Researcher: The target is a putative oxidoreductase, with this sequence: MENVKDKVVLITGATSGIGEATARCLAANGAKVVLSGRREDRLLQLAKELQDQAIYLKSDVTKVEDMLALVKLAKEKWGKIDVLFANAGIMPAGKMAEGDHKGWMNMIDINIKGVLNAMYAVIPEFYAQNSGHVIVTSSRAGTTLVPGNAIYCGTKHFVKVMLQSFNSETNQDGKQIRTTTIYPGAIKTELLNTVAENEHKKAVEGFYEQFGLEPEVIANAVLYAISQPDGVDVSDLVIRPTFEG

The starting minibinder is: MFSYYYDPDDDPLDVDVRALFFDLEQDFFGFYGGNEASIDRFLGNFSVELVELMAKALEDFKAEHDEANAGVNFSNLQNVIDALRRFLRKQQ

Backbone model:
Amino acid sequence: MENVKDKVVLITGATSGIGEATARCLAANGAKVVLSGRREDRLLQLAKELQDQAIYLKSDVTKVEDMLALVKLAKEKWGKIDVLFANAGIMPAGKMAEGDHKGWMNMIDINIKGVLNAMYAVIPEFYAQNSGHVIVTSSRAGTTLVPGNAIYCGTKHFVKVMLQSFNSETNQDGKQIRTTTIYPGAIKTELLNTVAENEHKKAVEGFYEQFGLEPEVIANAVLYAISQPDGVDVSDLVIRPTFEG
Amino acid sequence: MFSYYYDPDDDPLDVDVRALFFDLEQDFFGFYGGNEASIDRFLGNFSVELVELMAKALEDFKAEHDEANAGVNFSNLQNVIDALRRFLRKQQ
């Protein structure tokens, strides 16, 4: 794929769903991927699959030092970093009146601070290079409000607005740094295959078979955004099942 | 919408059933704004048998958990269950 070969791409949340599919898609198109995630066994398995196209580090997006270590690793291995795909996130629900303080703080730590920590690690490199690309996974919840999901919706709106503001700054600074926000609709979950067959599993599988998109659909959107000429921003991509409102 | 971070101590089926709930809640009450006709048109894309399985899975999940530890809001969960059951009654 033009403009993808030999790009060095840091992927957070790389061990499941969209992140894993994106790592495979980009590597198949000649990119080098730096895999970030909490599940080291899954990182190792994916890195073995992708061979010399991948390196990894067990890492926590809530720890800025882990993001700095991933950038250092990328520079040591491949001499640069070209793209950040800030994809890690969580979605525990609950009304504000129920006071799930730990769940709220976890969502802020991962969905907001995790994105900021990764950006902190790459922005100096992108400014020094006068090149780079920040891609962030938002959600359809980043464009709407759902009762019982106040913090989640807030975190996804935050990253949308923050990235738009950052893009304005890089333009004013005369820097050739691209930004992309992706807004997935329902994505077929990685059904935890260790679960025995039962009616509940049939319900979940049946729903996502008809409704959820394969994560590869999002991976192809990320590929498309990167593949454009360096002077072209694919600013926003909303991707959802056809009959999802 | 499945998160990169999940609690490894959670029952995997509970994780999947919560994901089903969250997606239905977001569509029914986010995108459709609670509009009954819009919810019913959405549910009409699934077989009646599948909608029954979804309603039962959410009902069983609610019955099997204390609200403090379920990771979901029971009022919102009940609203989704009610919408599913309302649709099913219309299919009789």
């Amino acid at each position: 794929m033009e403009n993808v070969k030999d790009k060095v791409v840091l992927i957070t949340g790389a061990t499941s769903g969209i992140g894993e599919a994106t790592a495979r898609c980009l590597a198949a198109n000649g990119a080098k991927v730096v895999l970030s995630g909490r599940r080291e066994d899954r990182l190792l398995q994916l890195a073995k699959e992708l061979q010399d196209q991948a390196i990894y580090l067990k890492s926590d997006v809530t720890k800025v030092e882990d993001m700095l270590a991933l950038v250092k690793l990328a520079k040591e291995k491949w001499g640069k970093i070209d793209v950040l795909f800030a994809n890690a996130g969580i979605m525990p629900a609950g009304k504000m009146a129920e006071g799930d303080h730990k769940g709220w703080m976890n969502m802020i730590d991962i969905n907001i601070k995790g994105v900021l920590n990764a950006m902190y690690a790459v922005i100096p490199e992108f400014y020094a290079q006068n090149s780079g690309h920040v891609i962030v996974t938002s959600s359809r919840a980043g464009t709407t409000l759902v009762p019982g999901n106040a913090i989640y919706c807030g975190t996804k709106h935050f990253v949308k607005v923050m990235l738009q503001s950052f893009n304005s700054e890089t333009n004013q600074d005369g820097k050739q740094i691209r930004t992309t926000t992706i807004y997935p609709g329902a994505i077929k979950t990685e059904l935890l295959n260790t679960v025995a067959e039962n009616e509940h599993k049939k319900a979940v599988e049946g729903f996502y078979e008809q409704f959820g998109l394969e994560p590869e659909v999002i991976a192809n959107a990320v590929l498309y955004a990167i593949s454009q000429p360096d002077g072209v921003d694919v600013s926003d991509l909303v991707i959802r099942p056809t009959f999802e409102g | 919408m499945f998160s990169y971070y999940y609690d490894p101590d959670d029952d995997p089926l509970d994780v999947d059933v919560r994901a089903l709930f969250f997606d239905l809640e977001q569509d029914f009450f986010g995108f459709y704004g609670g509009n009954e006709a819009s919810i019913d048109r959405f549910l009409g894309n699934f077989s009646v048998e599948l909608v029954e399985l979804m309603a039962k899975a959410l009902e069983d999940f609610k019955a099997e958990h204390d609200e403090a530890n379920a990771g979901v809001n029971f009022s919102n969960l009940q609203n989704v269950i009610d919408a599913l059951r309302r649709f099913l009654r219309k299919q009789q």

Modeller: All structures and binding outcomes here are predictions, with no experimental measurements behind them.

Researcher: Does Pro12Asp/Glu25Arg/Ser75Asn in the binder reduce binding to the target?

Modeller: Yes, it reduces predicted binding, so the starting design remains the parent. There, Pro12 rests against target Leu192, Glu25 hydrogen-bonds to target Asn149, and Ser75 grazes target Lys95. The candidate has no reliable pose. A charge beside leucine or a lost hydrogen bond could hurt, but no single swap can be blamed.

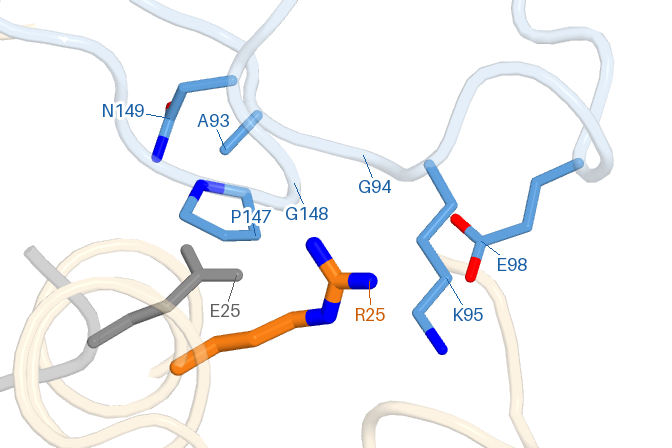
Glu25Arg near target Pro147, Gly148 and Asn149, with the old side chain gray, the new one orange and target residues blue. These views use one predicted model apiece and draw its polar contacts as dashes; the text follows the consensus of the predictions, so the two can differ.

Researcher: Does the Phe31Arg candidate bind less well than the parent?

Modeller: Yes, less well in the prediction. Phe31, in the binder's first helix, lies against target Arg140, Thr144, Glu244 and Gly245. With arginine, the binder cannot be placed with confidence, suggesting that this parent relies on the ring's packing.

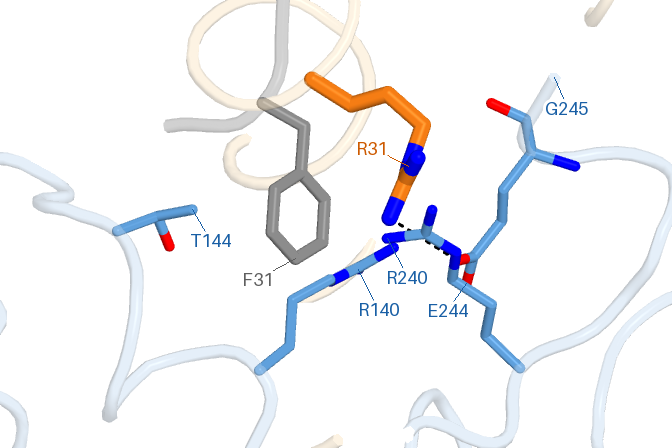
Phe31Arg beside target Arg140, Thr144, Arg240 and Glu244.

Researcher: Can you tell me whether Gly71Leu improves affinity?

Modeller: No, predicted affinity is steady, and the parent stays. Gly71, in a binder loop, only brushes target Pro92 and Ala93, and leucine only brushes Pro92. The added hydrophobic bulk apparently finds little to cover.

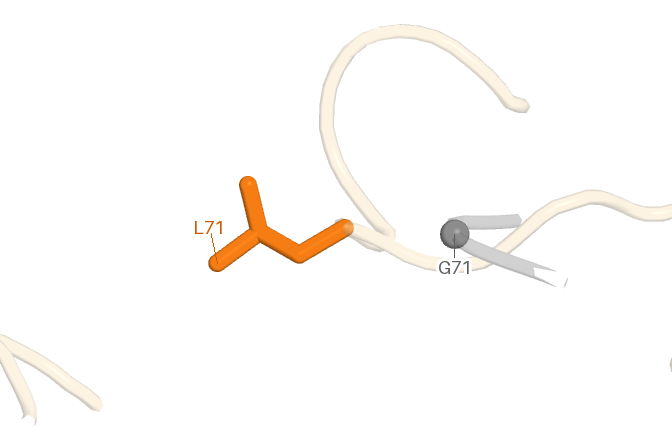
Gly71Leu, with no target residue close enough to draw.

Researcher: Consider Gln26Glu. Does it raise, lower or preserve binding?

Modeller: It raises predicted binding, and this candidate becomes the parent. In the first helix, glutamate keeps glutamine's contact with target Val146 and adds a hydrogen bond to the backbone of target Ala141. A carboxylate is a good acceptor for a backbone NH, which may explain the gain. Nearby, binder Asp27 settles against target Glu244, while binder Tyr32 leaves target Gly245.

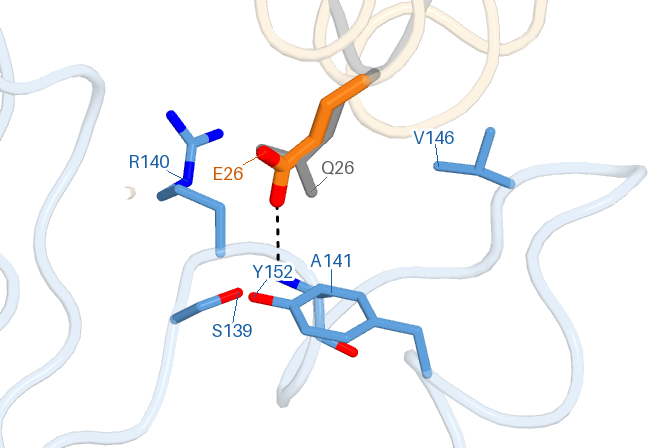
Gln26Glu with target Arg140, Ala141 and Val146.

Researcher: Pick the word for binding with Gly30Gln: stronger or weaker?

Modeller: Much weaker, as modelled. Gly30, in the first helix, sits just within reach of target Thr144, Leu145 and Val146. Glutamine leaves no dependable pose, probably because the helix passes too close to the target to fit a long side chain.

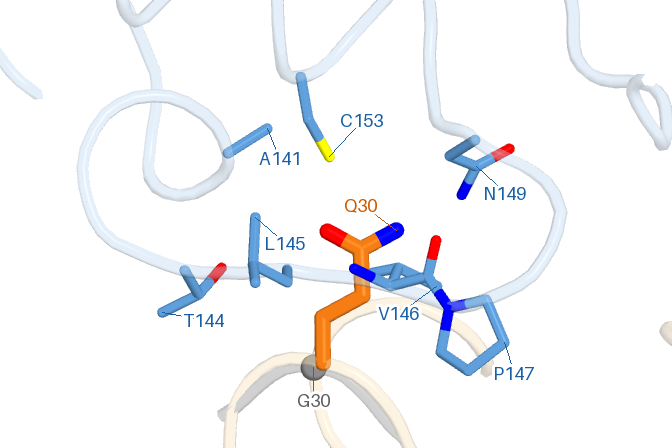
Gly30Gln laid onto the parent's pose, near target Thr144, Leu145 and Val146.

Researcher: Rate Phe31Ser as a modification to binding.

Modeller: Very harmful, most likely: the prediction gives no trustworthy pose. The parent's Phe31 leans on target Arg140 and Glu244. Even charged residues have carbon-rich stretches that a ring can cover, and serine is presumably too short to reach them.

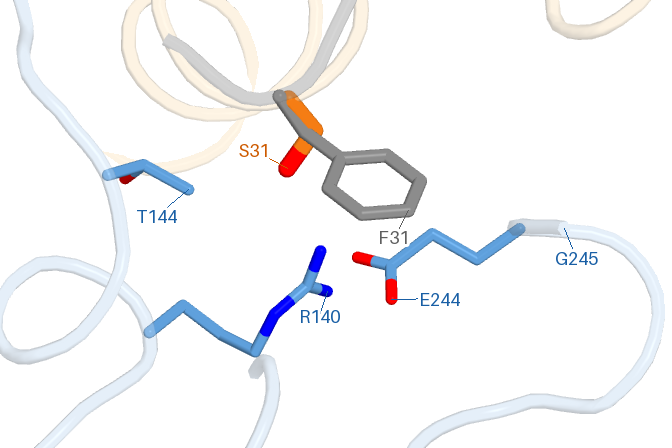
Phe31Ser laid onto the parent's pose, beside target Arg140 and Glu244.

Researcher: Does Tyr5Phe reduce binding?

Modeller: Yes, computed binding falls. Tyr5, in the binder's opening loop, nestles among target Arg38, Val61, Ile90 and Ile110, hydrogen-bonding to target Asp60 and the Val61 backbone. Phenylalanine keeps the isoleucine contacts, meets target Ala88 and forms a backbone hydrogen bond with target Gly89, but loses the original hydrogen bonds. The hydroxyl seems to help anchor the ring.

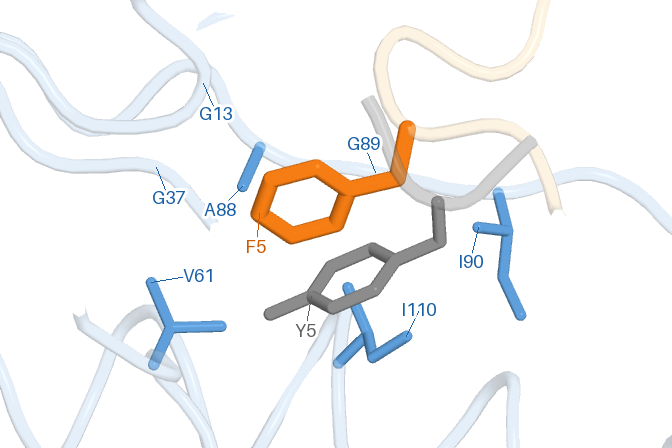
Tyr5Phe among target Val61, Ala88, Gly89, Ile90 and Ile110.

Researcher: Does Asp23Tyr/Phe42Tyr/Ser75Trp bind less well than the parent?

Modeller: Yes, far less well by prediction, with no reliable pose. In the parent's first helix, Asp23 contacts target Ala186, Phe207 and Tyr208, hydrogen-bonding to that tyrosine. Phe42, in the second helix, meets target Phe211 and Phe243, while Ser75, in the fourth, skims target Lys95. Each swap adds bulk, so crowding is plausible, but their effects cannot be separated.

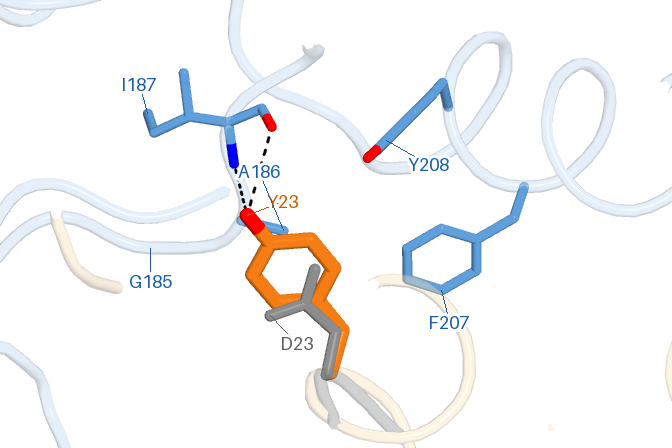
Asp23Tyr with target Ala186, Phe207 and Tyr208.

Researcher: Tell me whether Tyr32Phe improves affinity.

Modeller: No, predicted affinity drops sharply. Tyr32, in the first helix, rests on target Glu244 and hydrogen-bonds to its backbone. Phenylalanine lacks only the hydroxyl, yet the binder's placement becomes uncertain, so that bond probably secures this end of the helix.

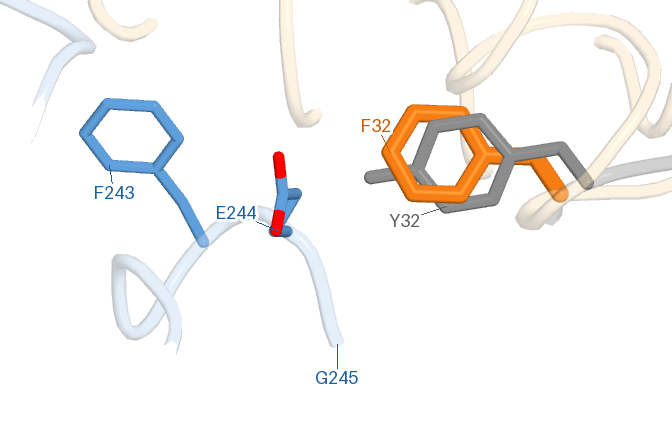
Tyr32Phe beside target Phe243, Glu244 and Gly245.

Researcher: Consider Asp16Leu. Does it raise, lower or preserve binding?

Modeller: It raises modelled binding greatly, making this the new parent. Asp16, in the first helix, lies against target Leu192 and Val204. Leucine keeps those contacts and reaches target Leu191 and Val195, and binder Pro12 also gains Leu191. Burying a carboxylate on such a greasy patch costs it its water, so a nonpolar side chain probably suits the site much better.

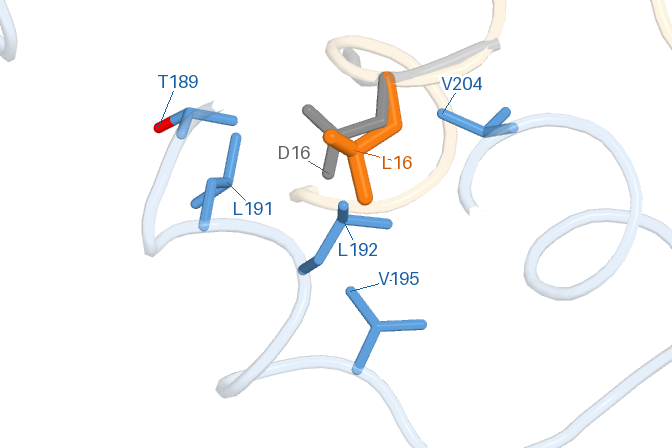
Asp16Leu among target Leu191, Leu192, Val195 and Val204.

Researcher: Which word fits binding with Leu16Ala/Glu26Gln/Phe31Arg: stronger or weaker?

Modeller: Stronger, as predicted, and all three swaps pass into the parent. Ala16 keeps target Leu192 and Val204 but gives up Leu191 and Val195. Gln26 loses glutamate's salt bridge to target Arg140 and its hydrogen bonds to the Arg140 and Ala141 backbone. Arg31 lies against target Arg240 and Glu244, as phenylalanine does, and adds a hydrogen bond to the backbone of target Gly245, despite the like charge of Arg240. Binder Arg41 also gains a bond to the target's Glu244 backbone.

These mixed changes do not clearly explain the gain, and no swap earns the credit alone. Since Phe31Arg by itself hurts the starting design, its effect may depend on the surrounding sequence.

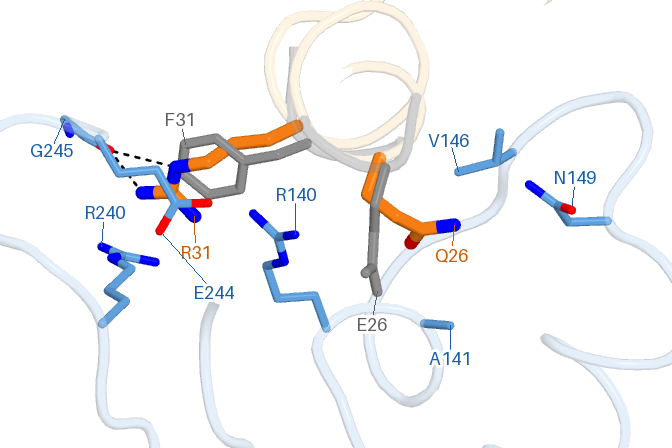
Phe31Arg and Glu26Gln with target Arg140, Ala141, Arg240, Glu244 and Gly245.

Researcher: How would you rate Asn45Lys for binding?

Modeller: Neutral, most likely, going by the prediction, so the parent keeps asparagine. Either residue reaches from the second helix to target Phe243. Lysine adds a hydrogen bond to its backbone, but binder Arg41 loses its bonds to the backbone of target Phe243 and Glu244. Gains here and elsewhere may simply offset that loss.

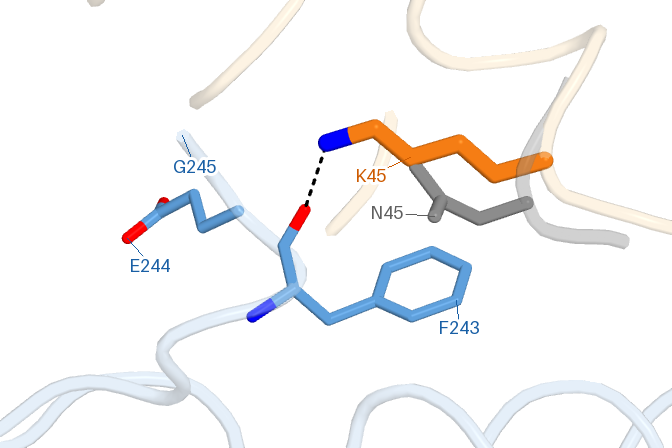
Asn45Lys near target Phe243, Glu244 and Gly245.

Researcher: Does Gly30Arg reduce binding?

Modeller: Yes, it greatly reduces expected binding. Where glycine just skirts target Thr144, Leu145 and Val146, arginine presses on target Pro147 and the binder shifts. Some new contacts form, but binder Asp23 loses its salt bridge to target Arg140 and its contact with target Ala186. As with glutamine here, lack of room is the likely cause.

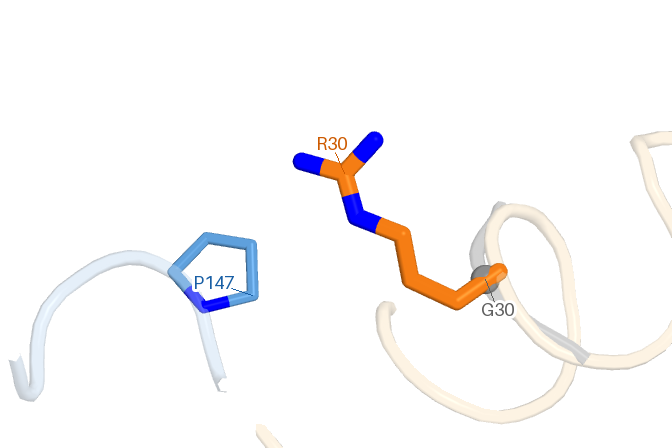
Gly30Arg beside target Pro147, with the parent laid onto the new pose.

Researcher: Does the Leu20Phe candidate bind less well than the parent?

Modeller: No, about as well in the model, and the parent is unchanged. Both side chains reach from the first helix to target Val204 and Phe207. Phe20 adds a hydrogen bond from its backbone to target Tyr208, but binder Ala16 loses Val204 and binder Met54 loses Phe207. The site seems to accept either hydrophobic residue without rewarding extra size.

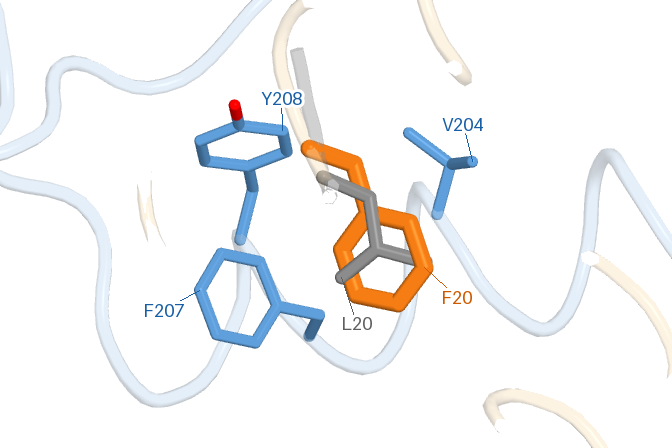
Leu20Phe with target Val204, Phe207 and Tyr208.

Researcher: Can you say whether Glu25Pro improves affinity?

Modeller: No, computed affinity drops steeply. Glu25 touches target Val146 and hydrogen-bonds to target Asn149, whereas proline makes no lasting contact. Binder Asp23 also loses its salt bridge to target Arg140. Proline lacks the backbone NH a helix needs, so it may distort the first helix as well as removing a polar contact.

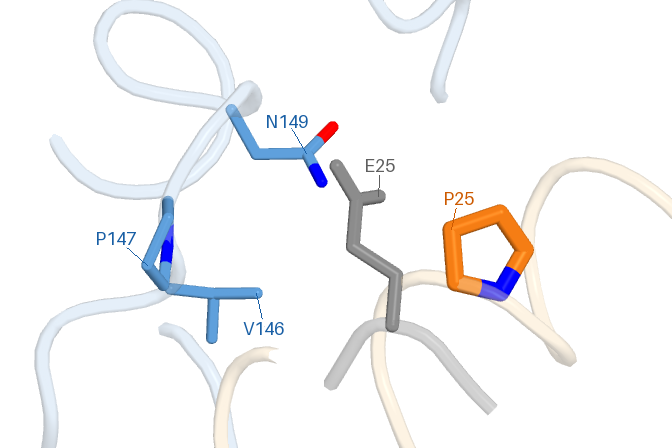
Glu25Pro near target Val146, Pro147 and Asn149.

Researcher: Which design comes out best overall?

Modeller: The Leu16Ala/Glu26Gln/Phe31Arg candidate, predicted to bind far better than the start, with a confidently modelled interface. Its sequence is: MFSYYYDPDDDPLDVAVRALFFDLEQDFFGRYGGNEASIDRFLGNFSVELVELMAKALEDFKAEHDEANAGVNFSNLQNVIDALRRFLRKQQ

With Gln26 restored, its net change is Asp16Ala/Phe31Arg. It differs from the unfavorable lone Phe31Arg candidate only at position 16, which points to replacing that aspartate as an important change.

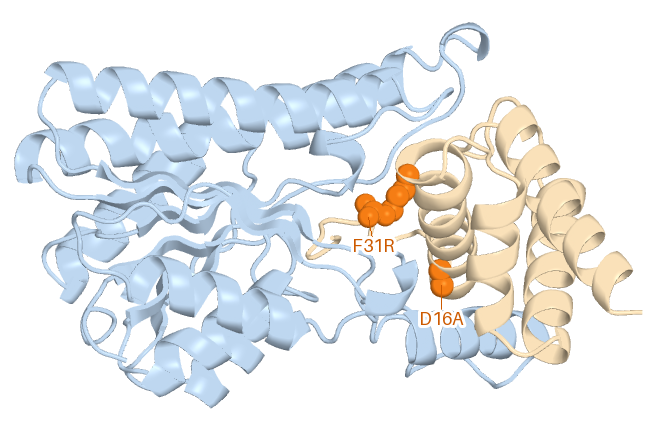
The whole final complex, with the target pale blue, the binder pale orange and the Asp16Ala/Phe31Arg side chains as orange spheres.

Researcher: So what does this target want from a binder?

Modeller: The predictions favor a first helix that matches nonpolar residues to the target's hydrophobic surface: alanine or leucine at binder position 16 against target Leu192 and Val204, and leucine or phenylalanine at 20 against target Phe207. Binder Phe42 and Phe46 cover target Phe211 and Phe243, though neither is varied alone.

They also favor specific polar anchors, especially the tyrosine hydroxyls at binder positions 5 and 32. Binder Asp23, facing target Arg140 and Tyr208, and binder Glu25, facing target Asn149, look worth keeping, on less direct evidence. Glutamate at 26 helps as a single swap but is not essential. Position 31 seems to need a large side chain, phenylalanine or, in a suitable background, arginine.

Larger residues at 45 and 71 bring no predicted gain. The predictions argue against aspartate at 16, proline at 25, serine at 31, and long side chains at 30, where glycine appears to let the helix sit close to the target.